# Shaping an antibody against a cyanobacterial DUF4327 protein

One tyrosine stood out on this target, a DUF4327 family protein from Cyanophyceae. It sat on a helix with the loops of our antibody Fv gathered around it, offering them a ring to lean on and a hydroxyl to hydrogen-bond with. Every structure and binding effect here was computed, not measured, and may be mistaken.

The target: MPLLRQHSIVDIQAEVRGLVDRGFLGRKNRIYELCKHFKPAAWEDMERTLEEHGYLLRDCVGDLMGKEAWLSD

The starting antibody: VH: QVQLPESGPRLVKPSETLSLTCSVSGESISRGGNIWTWIRQHPGKGLEWIGNILSTEYTYYSPSLKTRLTISIDTSKNQFYLRLNSATAADTAVYYCARRHDSDDDDDDDDDEMEVWGQGTTVTVSS VL: DIVMTQSPLSLPVTPGEPASISCRSSQSLLRRNGGAPLDWYLQKPGQSPQLLIYLDSDRYSGVPDRFSGSGSGTYFTLKISRVEAEDVGVYYCMQDNLMTYTFGQGTKVEIK

Computed backbone of the complex, before any changes:
Amino acid sequence: MPLLRQHSIVDIQAEVRGLVDRGFLGRKNRIYELCKHFKPAAWEDMERTLEEHGYLLRDCVGDLMGKEAWLSD
Amino acid sequence: QVQLPESGPRLVKPSETLSLTCSVSGESISRGGNIWTWIRQHPGKGLEWIGNILSTEYTYYSPSLKTRLTISIDTSKNQFYLRLNSATAADTAVYYCARRHDSDDDDDDDDDEMEVWGQGTTVTVSS
Amino acid sequence: DIVMTQSPLSLPVTPGEPASISCRSSQSLLRRNGGAPLDWYLQKPGQSPQLLIYLDSDRYSGVPDRFSGSGSGTYFTLKISRVEAEDVGVYYCMQDNLMTYTFGQGTKVEIK
Repeated sequence: MPLLRQHSIVDIQAEVRGLVDRGFLGRKNRIYELCKHFKPAAWEDMERTLEEHGYLLRDCVGDLMGKEAWLSD
Repeated sequence: QVQLPESGPRLVKPSETLSLTCSVSGESISRGGNIWTWIRQHPGKGLEWIGNILSTEYTYYSPSLKTRLTISIDTSKNQFYLRLNSATAADTAVYYCARRHDSDDDDDDDDDEMEVWGQGTTVTVSS
Repeated sequence: DIVMTQSPLSLPVTPGEPASISCRSSQSLLRRNGGAPLDWYLQKPGQSPQLLIYLDSDRYSGVPDRFSGSGSGTYFTLKISRVEAEDVGVYYCMQDNLMTYTFGQGTKVEIK
């Protein structure tokens, strides 16, 4: 049985914003590049949440940071 | 002009490990934005995806091969590898390596190829 | 996990005529912004596959404008407005929705 998701889309966006603010990640980077900043199990949960909200792992990080306010799911 | 020659034994005996190397020239394998891929094509058949590896060494594997499959990267040699354990005749195929580069810079007109494939190498699994 | 089904599997054409190939996915391939994660490839005889269309409708650099892609959800189409002799080969659709790729079975296009 897969574990229940631990990351909301808002949590993911906050983590990403933190990484960008510290200079570890740029807005033009691809979302799949996040994998190096998280443990494999956490990354698998994050992938699922991103998919549920219509993000492809090949989309830009910048697309993730600006879109949560539009989607109330 | 990125090139991706595949190399390795052309004949593998059943139950042995099928091992292939993709040598990357024309760019560093650790360049960000790259997805490194193995694909195969059985005789007279279509393309079958095997797996992907990112420069961070995170992997995605075909579910049908996952239990026998290892894809790895060696940045010091600028190479990535395919290992498929417990080979059978069903693993006889042409094997390709490929690279997708996702560029987010609109100023890069015609500088980088978004997708590059190797020429392919034939592996026969036979007793 | 996602199955891609192409039709037809064999497509004989006369030069100058249009051609159409369809690809159906077992799951919807939706993306928040723009094209679906669906690519089209051509494998010419004796060659490695080459990318033609990505994100269901974006033409890759150097690909002639007689090639066009369209579709949404579970149904996608590659069209060649006027087939040329150099267009022979096997065409594949591919999905990469979750970084786990799946190819269709291929459609062999040949001149009659």

H: and L: mark the antibody's heavy and light chains, and target residues have no prefix. Numbering runs sequentially along each chain, not by an antibody scheme.

Our tyrosine was Y32, flanked by H:I35, H:L54 and L:M99. Nearby, R58 formed salt bridges with H:D102 and L:D96. CDR-H2 reached W43 and E47, while CDR-L1 lay along the stretch from H53 to D59. Each candidate was built on, and compared with, the best design so far, which we'll call the parent sequence.

## 1. H:G33→A and L:D96→G

We began with H:G33→A in CDR-H1 and L:D96→G in CDR-L3, a pair predicted to be neutral. Alanine kept the backbone hydrogen bond to Y32. Glycine gave up the salt bridge to R58, and H:D102 lost its own as well. The contacts did not explain why this cost so little. Neither change was kept.

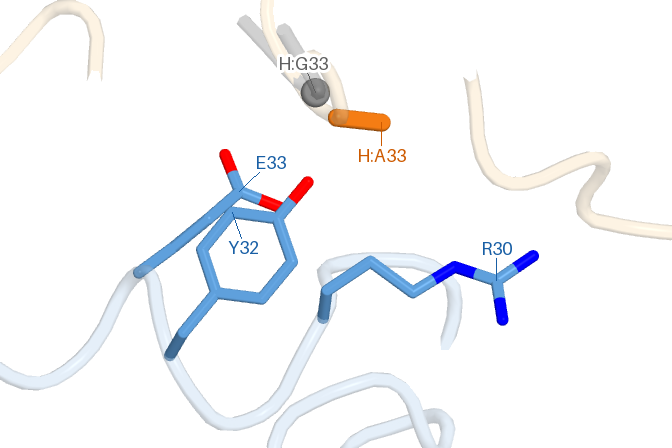
H:G33→A beside R30, Y32 and E33, with the old side chain in gray, the new one in orange and target residues in blue. In every panel, a dashed line is a polar contact in that particular model; the discussion ignores those that don't recur across predictions.

## 2. H:R100→A, L:R31→F and L:D96→E

Together, H:R100→A, L:R31→F and L:D96→E were strongly disfavored by the calculation and discarded. In the parent sequence, H:R100 sat near the like charge of R58, L:R31 touched L56 and paired with D59, and L:D96 paired with R58. The candidate could not be placed reliably, so we can only suspect that disturbing those salt bridges outweighed any relief from repulsion.

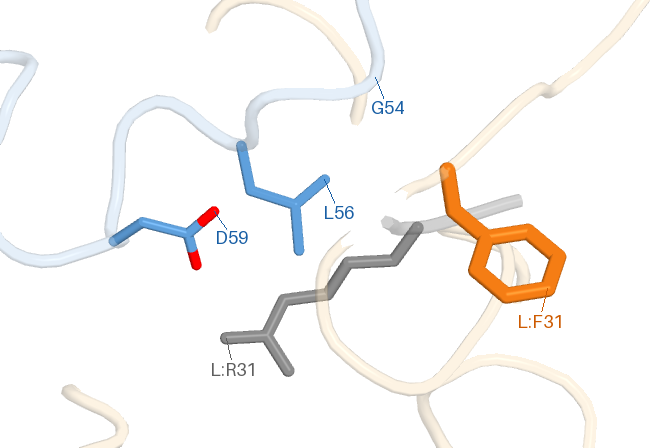
L:R31→F with target residues G54, L56 and D59.

## 3. H:D104→G, L:P37→L and L:M99→G

With H:D104→G, L:P37→L and L:M99→G, computed binding hardly moved, and the parent sequence stayed. Leucine met L56 as proline had. The glycines surrendered most of the packing against K28, Y32, L57 and R58, and L:R31 lost its salt bridge. New contacts, including a hydrogen bond from L:N33 to D63, may have compensated.

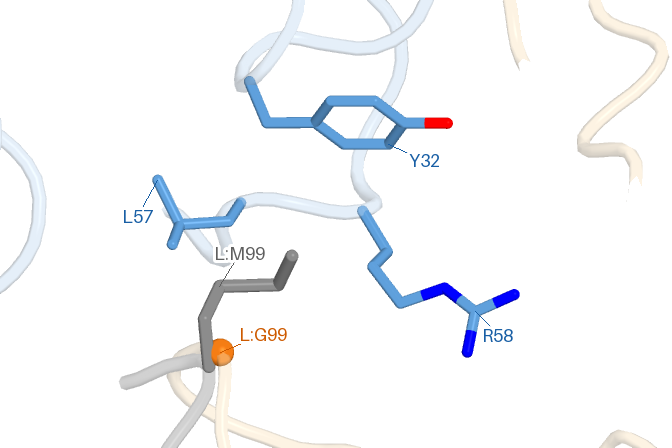
L:M99→G alongside the target's Y32, L57 and R58.

## 4. H:S103→Y

H:S103→Y, in CDR-H3, ranked level with the parent sequence and was set aside. Serine had made a backbone hydrogen bond to R30, which the much larger tyrosine only grazed. H:D104 also came away from K28, while L:N97 gained a hydrogen bond to E51, perhaps an even trade.

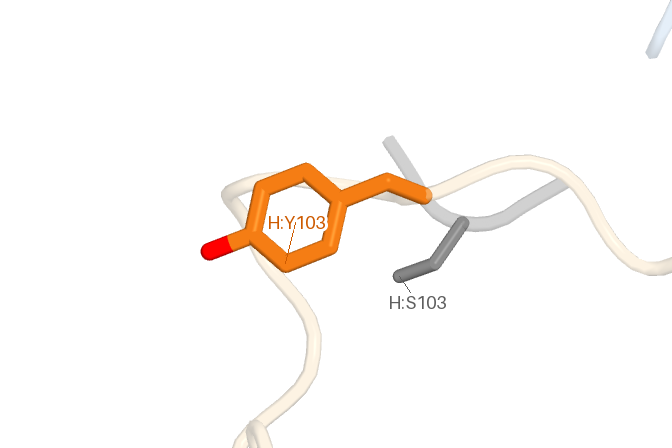
H:S103→Y, with the old binder overlaid on the new pose.

## 5. H:G32→N, H:L54→E and H:Y58→I

The combination of H:G32→N, H:L54→E and H:Y58→I was predicted to be neutral and was not adopted. Asparagine remained peripheral, and glutamate rested against Y32 as leucine had. Isoleucine kept the tyrosine's contact with C35 but exchanged P40, W43 and E47 for Y32, E33 and K36. This part of CDR-H2 seemed able to fit in more than one way.

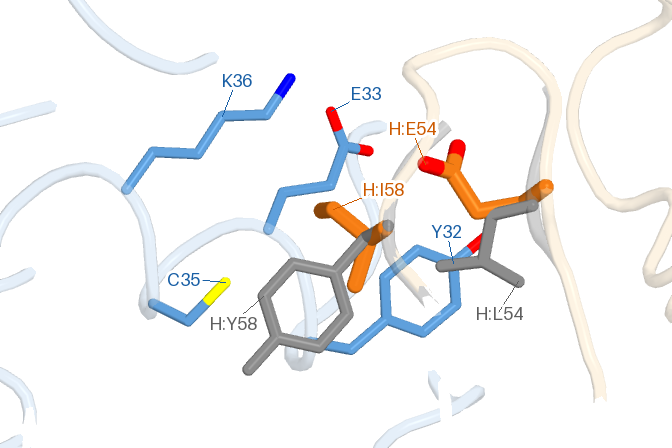
H:Y58→I and H:L54→E near Y32, E33, C35 and K36, with the old binder overlaid on the new pose.

## 6. H:Y60→M

Further along CDR-H2, H:Y60→M gave a poorer predicted binder, so tyrosine stayed. It had lain against E47 and hydrogen-bonded to both W43 and E47. No dependable pose emerged for methionine. A plausible reason is the missing hydroxyl, which can accept a hydrogen bond from tryptophan while donating one to a carboxylate.

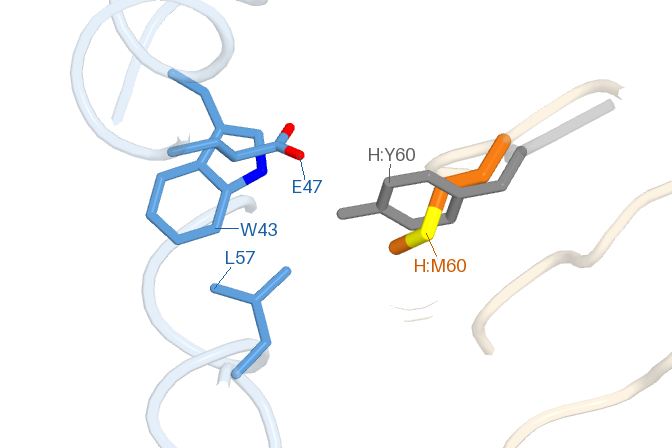
H:Y60→M with target residues W43, E47 and L57.

## 7. H:G32→S and H:N34→T

Computed binding went up with H:G32→S and H:N34→T, and both entered the parent sequence. Before and after, these CDR-H1 positions only brushed E33 and Y32, respectively, and H:D104 actually lost its packing against K28. Direct contacts offered no explanation. The pair may have steadied the loop, but we cannot credit either change alone.

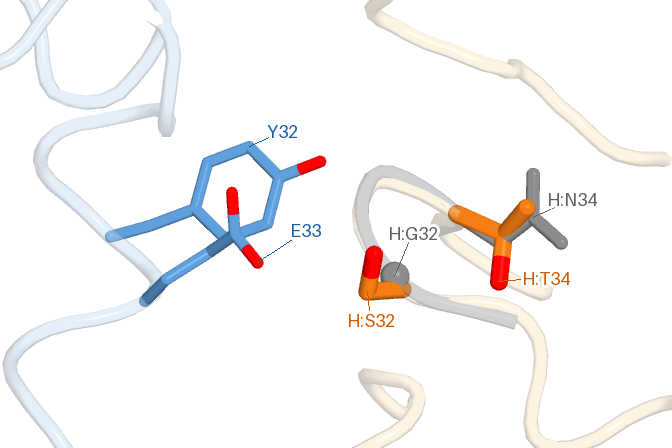
H:N34→T and H:G32→S beside the target's Y32 and E33.

## 8. L:R31→H and L:Y101→H

The calculation was indifferent to L:R31→H with L:Y101→H, and neither was retained. L:H31 still lay against L56 and replaced arginine's salt bridge to D59 with a hydrogen bond. L:H101 just reached R58, where tyrosine had held no lasting contact. A polar partner for D59 appeared adequate, even without arginine's full charge.

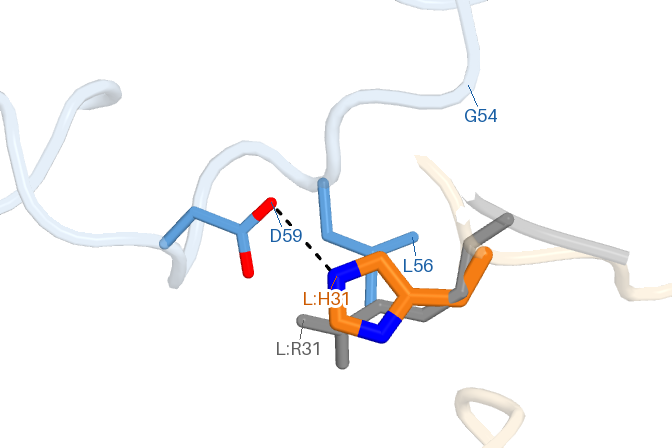
L:R31→H near G54, L56 and D59 of the target.

## 9. H:G33→T and L:L55→I

The candidate carrying H:G33→T and L:L55→I ranked lower and was dropped. Threonine preserved the backbone bond to Y32, added one to E33, and pressed against R30 and E33. The CDR-L2 position had no persistent target contact in either form. The added contacts did not explain the decline. A branched residue may have strained a loop suited to glycine, though the changes were never separated.

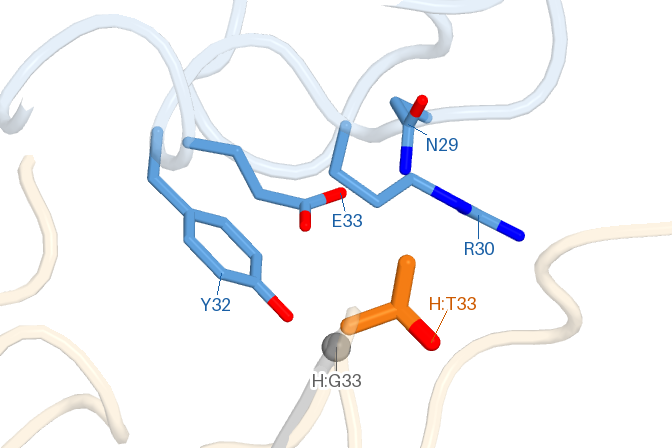
H:G33→T among target residues N29, R30, Y32 and E33.

## 10. H:S32→D

H:S32→D left computed binding about where it was, and serine remained. Aspartate put a negative charge near E33, which serine had only skimmed, and H:D106 lost a salt bridge to K28. Both sound costly, but charges at the rim of an interface may be well screened by water.

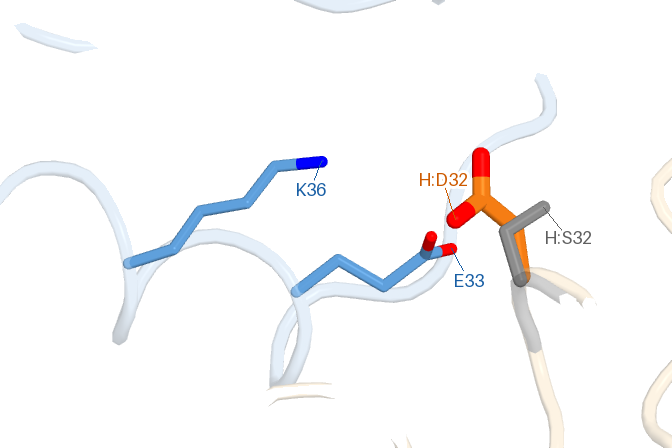
H:S32→D with the target's E33 and K36.

## 11. H:D104→N

In CDR-H3, H:D104→N was predicted to be beneficial and was carried forward. Aspartate had made only glancing contact with K28, whereas asparagine hydrogen-bonded to E33. The side chains are similar in size, but an amide can donate to a carboxylate that an acid would repel. That probably suited this very acidic loop as it approached E33.

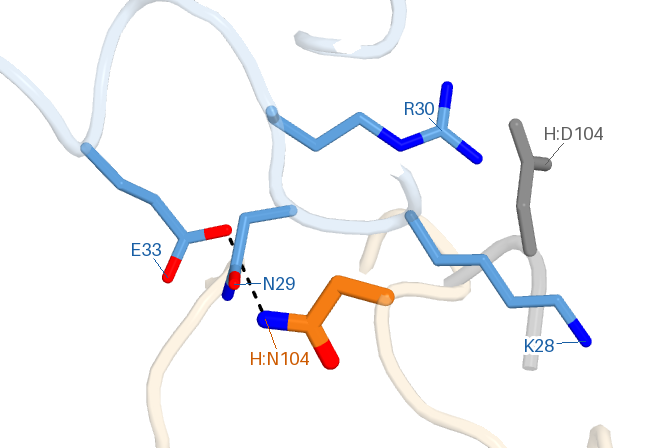
H:D104→N near K28, N29, R30 and E33, with the old binder overlaid on the new pose.

## 12. L:L98→F

L:L98→F, in CDR-L3, made neither a better nor a poorer predicted binder and was passed over. Leucine had touched E51 and L57, and phenylalanine extended that reach to E47, L50 and Y55. Meanwhile, its neighbor L:M99 let go of R58. Perhaps that loss, or covering acidic groups with a nonpolar ring, offset the extra packing.

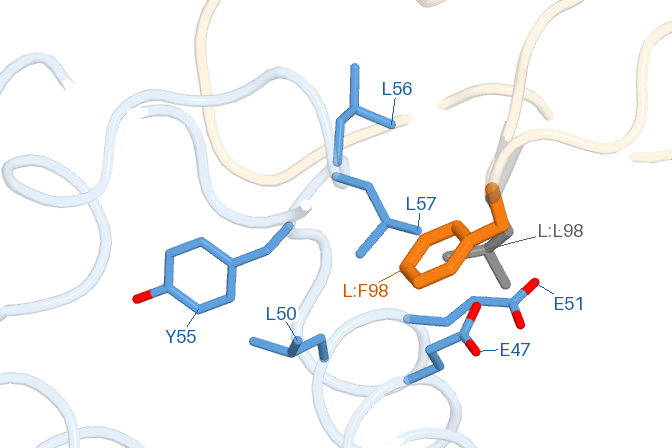
L:L98→F amid target residues E47, L50, E51, Y55, L56 and L57.

## 13. H:S32→N and H:Y60→F

With H:S32→N and H:Y60→F, computed binding went down sharply, and the parent sequence stood. Asparagine, like serine, stayed at the fringe near E33. Phenylalanine lost the hydrogen bonds to W43 and E47 and settled against L57, while H:N104 lost its bond to E33. Given the methionine result, the missing hydroxyl was the likelier cause, although this pair did not isolate it.

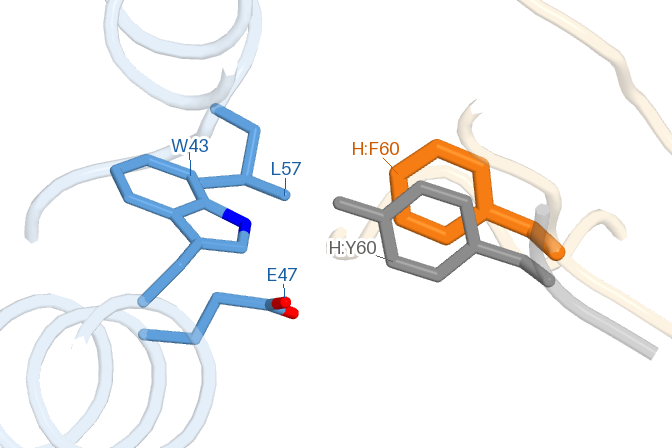
H:Y60→F beside W43, E47 and L57 of the target.

## 14. H:T56→V

The calculation favored H:T56→V in CDR-H2, and it joined the parent sequence. Threonine had rested on C35 and K36, yet valine made no consistent contact at all. Instead, H:L54 reached C35, H:G33 gained a backbone bond to E33, and L:R32 bonded to the backbone of H53, though H:D106 lost its salt bridge to K28. The benefit was probably indirect, arising as the loops resettled.

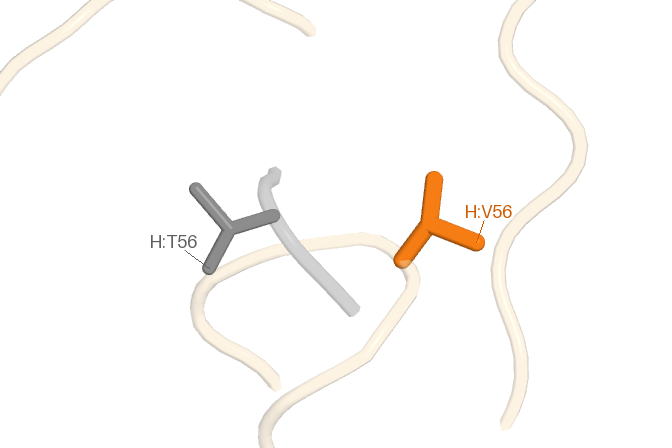
H:T56→V, with the old binder overlaid on the new pose.

## 15. L:R31→T

L:R31→T, in CDR-L1, was predicted to be deleterious, so arginine was retained. Threonine lost both the packing against L56 and the salt bridge to D59, although H:D106 regained K28. Recall that histidine had reached both L56 and D59 and was tolerated. Threonine is also polar, but was probably too short.

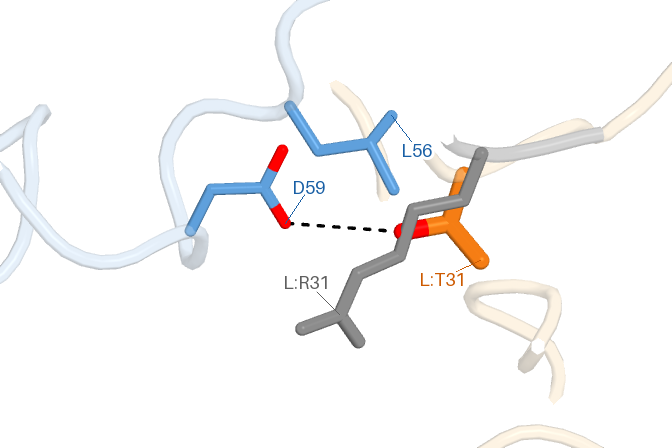
L:R31→T with target residues L56 and D59.

## 16. H:T34→W and H:S55→L

Pairing H:T34→W with H:S55→L gave a candidate that ranked far lower and was rejected. The original small residues had lightly touched Y32 and C35. Tryptophan found no stable partner, leucine moved against Y32, and the antibody shifted. H:G33 lost its backbone bonds, and H:I35 left Y32. Added bulk at one or both positions seemed to have pried CDR-H1 away.

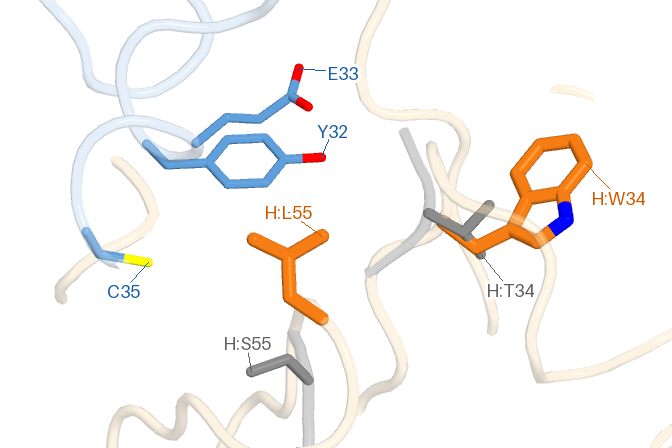
H:S55→L and H:T34→W near Y32, E33 and C35, with the old binder overlaid on the new pose.

## 17. L:M99→K

L:M99→K was predicted to be neutral, leaving the parent sequence unchanged. Methionine had nestled against Y32 and L57. Lysine kept L57 and formed a salt bridge with E51, but left Y32. Other packing was reshuffled, with H:D102 no longer resting on Y32, so the new charge pair may merely have balanced the losses.

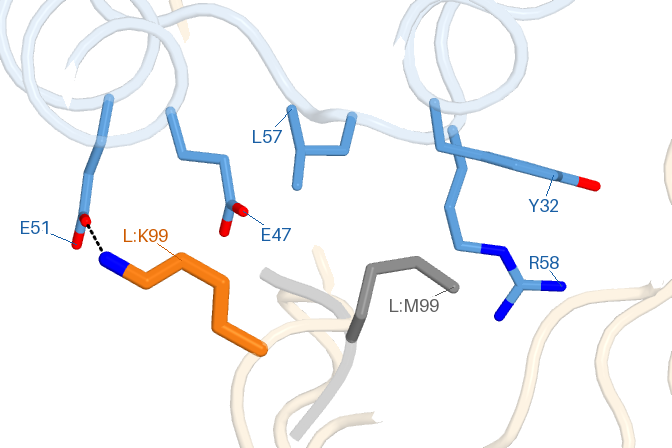
L:M99→K among the target's Y32, E47, E51, L57 and R58.

## 18. L:N97→T, L:L98→V and L:M99→K

The adjacent changes L:N97→T, L:L98→V and L:M99→K produced a better predicted binder, and all were kept. Threonine grazed L57 where asparagine had grazed L56. Valine lay against L57 and R58 instead of E51, and lysine again paired with E51. Since lysine alone had been neutral, the gain required at least one neighboring change. Perhaps the smaller valine left it more room at E51.

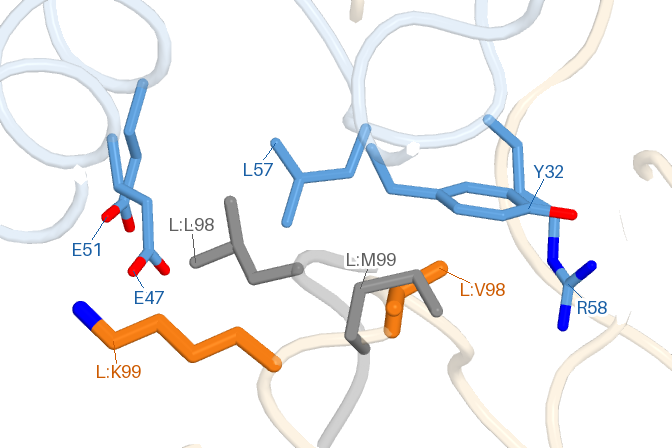
L:M99→K and L:L98→V with target residues Y32, E47, E51, L57 and R58.

## What this target asked for

Candidate 18 was the best overall, ranking far higher than the start, with a confidently predicted interface. It carried H:G32→S, H:N34→T, H:T56→V, H:D104→N, L:N97→T, L:L98→V and L:M99→K.

Its sequence: VH: QVQLPESGPRLVKPSETLSLTCSVSGESISRSGTIWTWIRQHPGKGLEWIGNILSVEYTYYSPSLKTRLTISIDTSKNQFYLRLNSATAADTAVYYCARRHDSNDDDDDDDDEMEVWGQGTTVTVSS VL: DIVMTQSPLSLPVTPGEPASISCRSSQSLLRRNGGAPLDWYLQKPGQSPQLLIYLDSDRYSGVPDRFSGSGSGTYFTLKISRVEAEDVGVYYCMQDTVKTYTFGQGTKVEIK

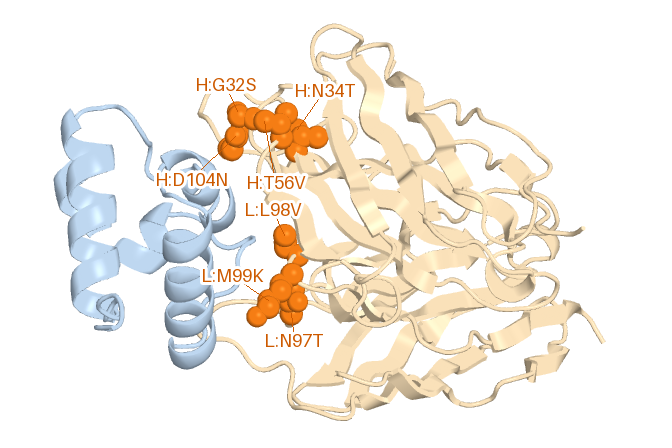
The final complex, with the target in pale blue, the binder in pale orange and side chains that differ from the start as orange spheres.

So what should we take away? Around Y32, the predictions favored a close fit: backbone hydrogen bonds from H:G33, packing from H:I35 and H:L54, and an acid at H:D102 linking Y32 to R58. They favored an amide at H:N104 for E33, and a tyrosine at H:Y60, apparently for the hydroxyl it offered W43 and E47. Modest side chains at H:S32, H:T34 and H:V56 fared well with little direct contact.

On the light chain, they favored a polar residue at L:R31 long enough to reach L56 and D59, with L:R32 holding the target's backbone nearby. In CDR-L3, the preferred combination was L:T97, a compact hydrophobic L:V98 against L57 and R58, and a positive L:K99 facing E51.

The predictions argued against replacing H:Y60, shortening L:R31 to threonine, or crowding the loops around Y32. They also disfavored changing the charged residues around R58 and D59 all at once. And extra contacts alone were a poor guide, since candidates that gained them could still rank level or lower.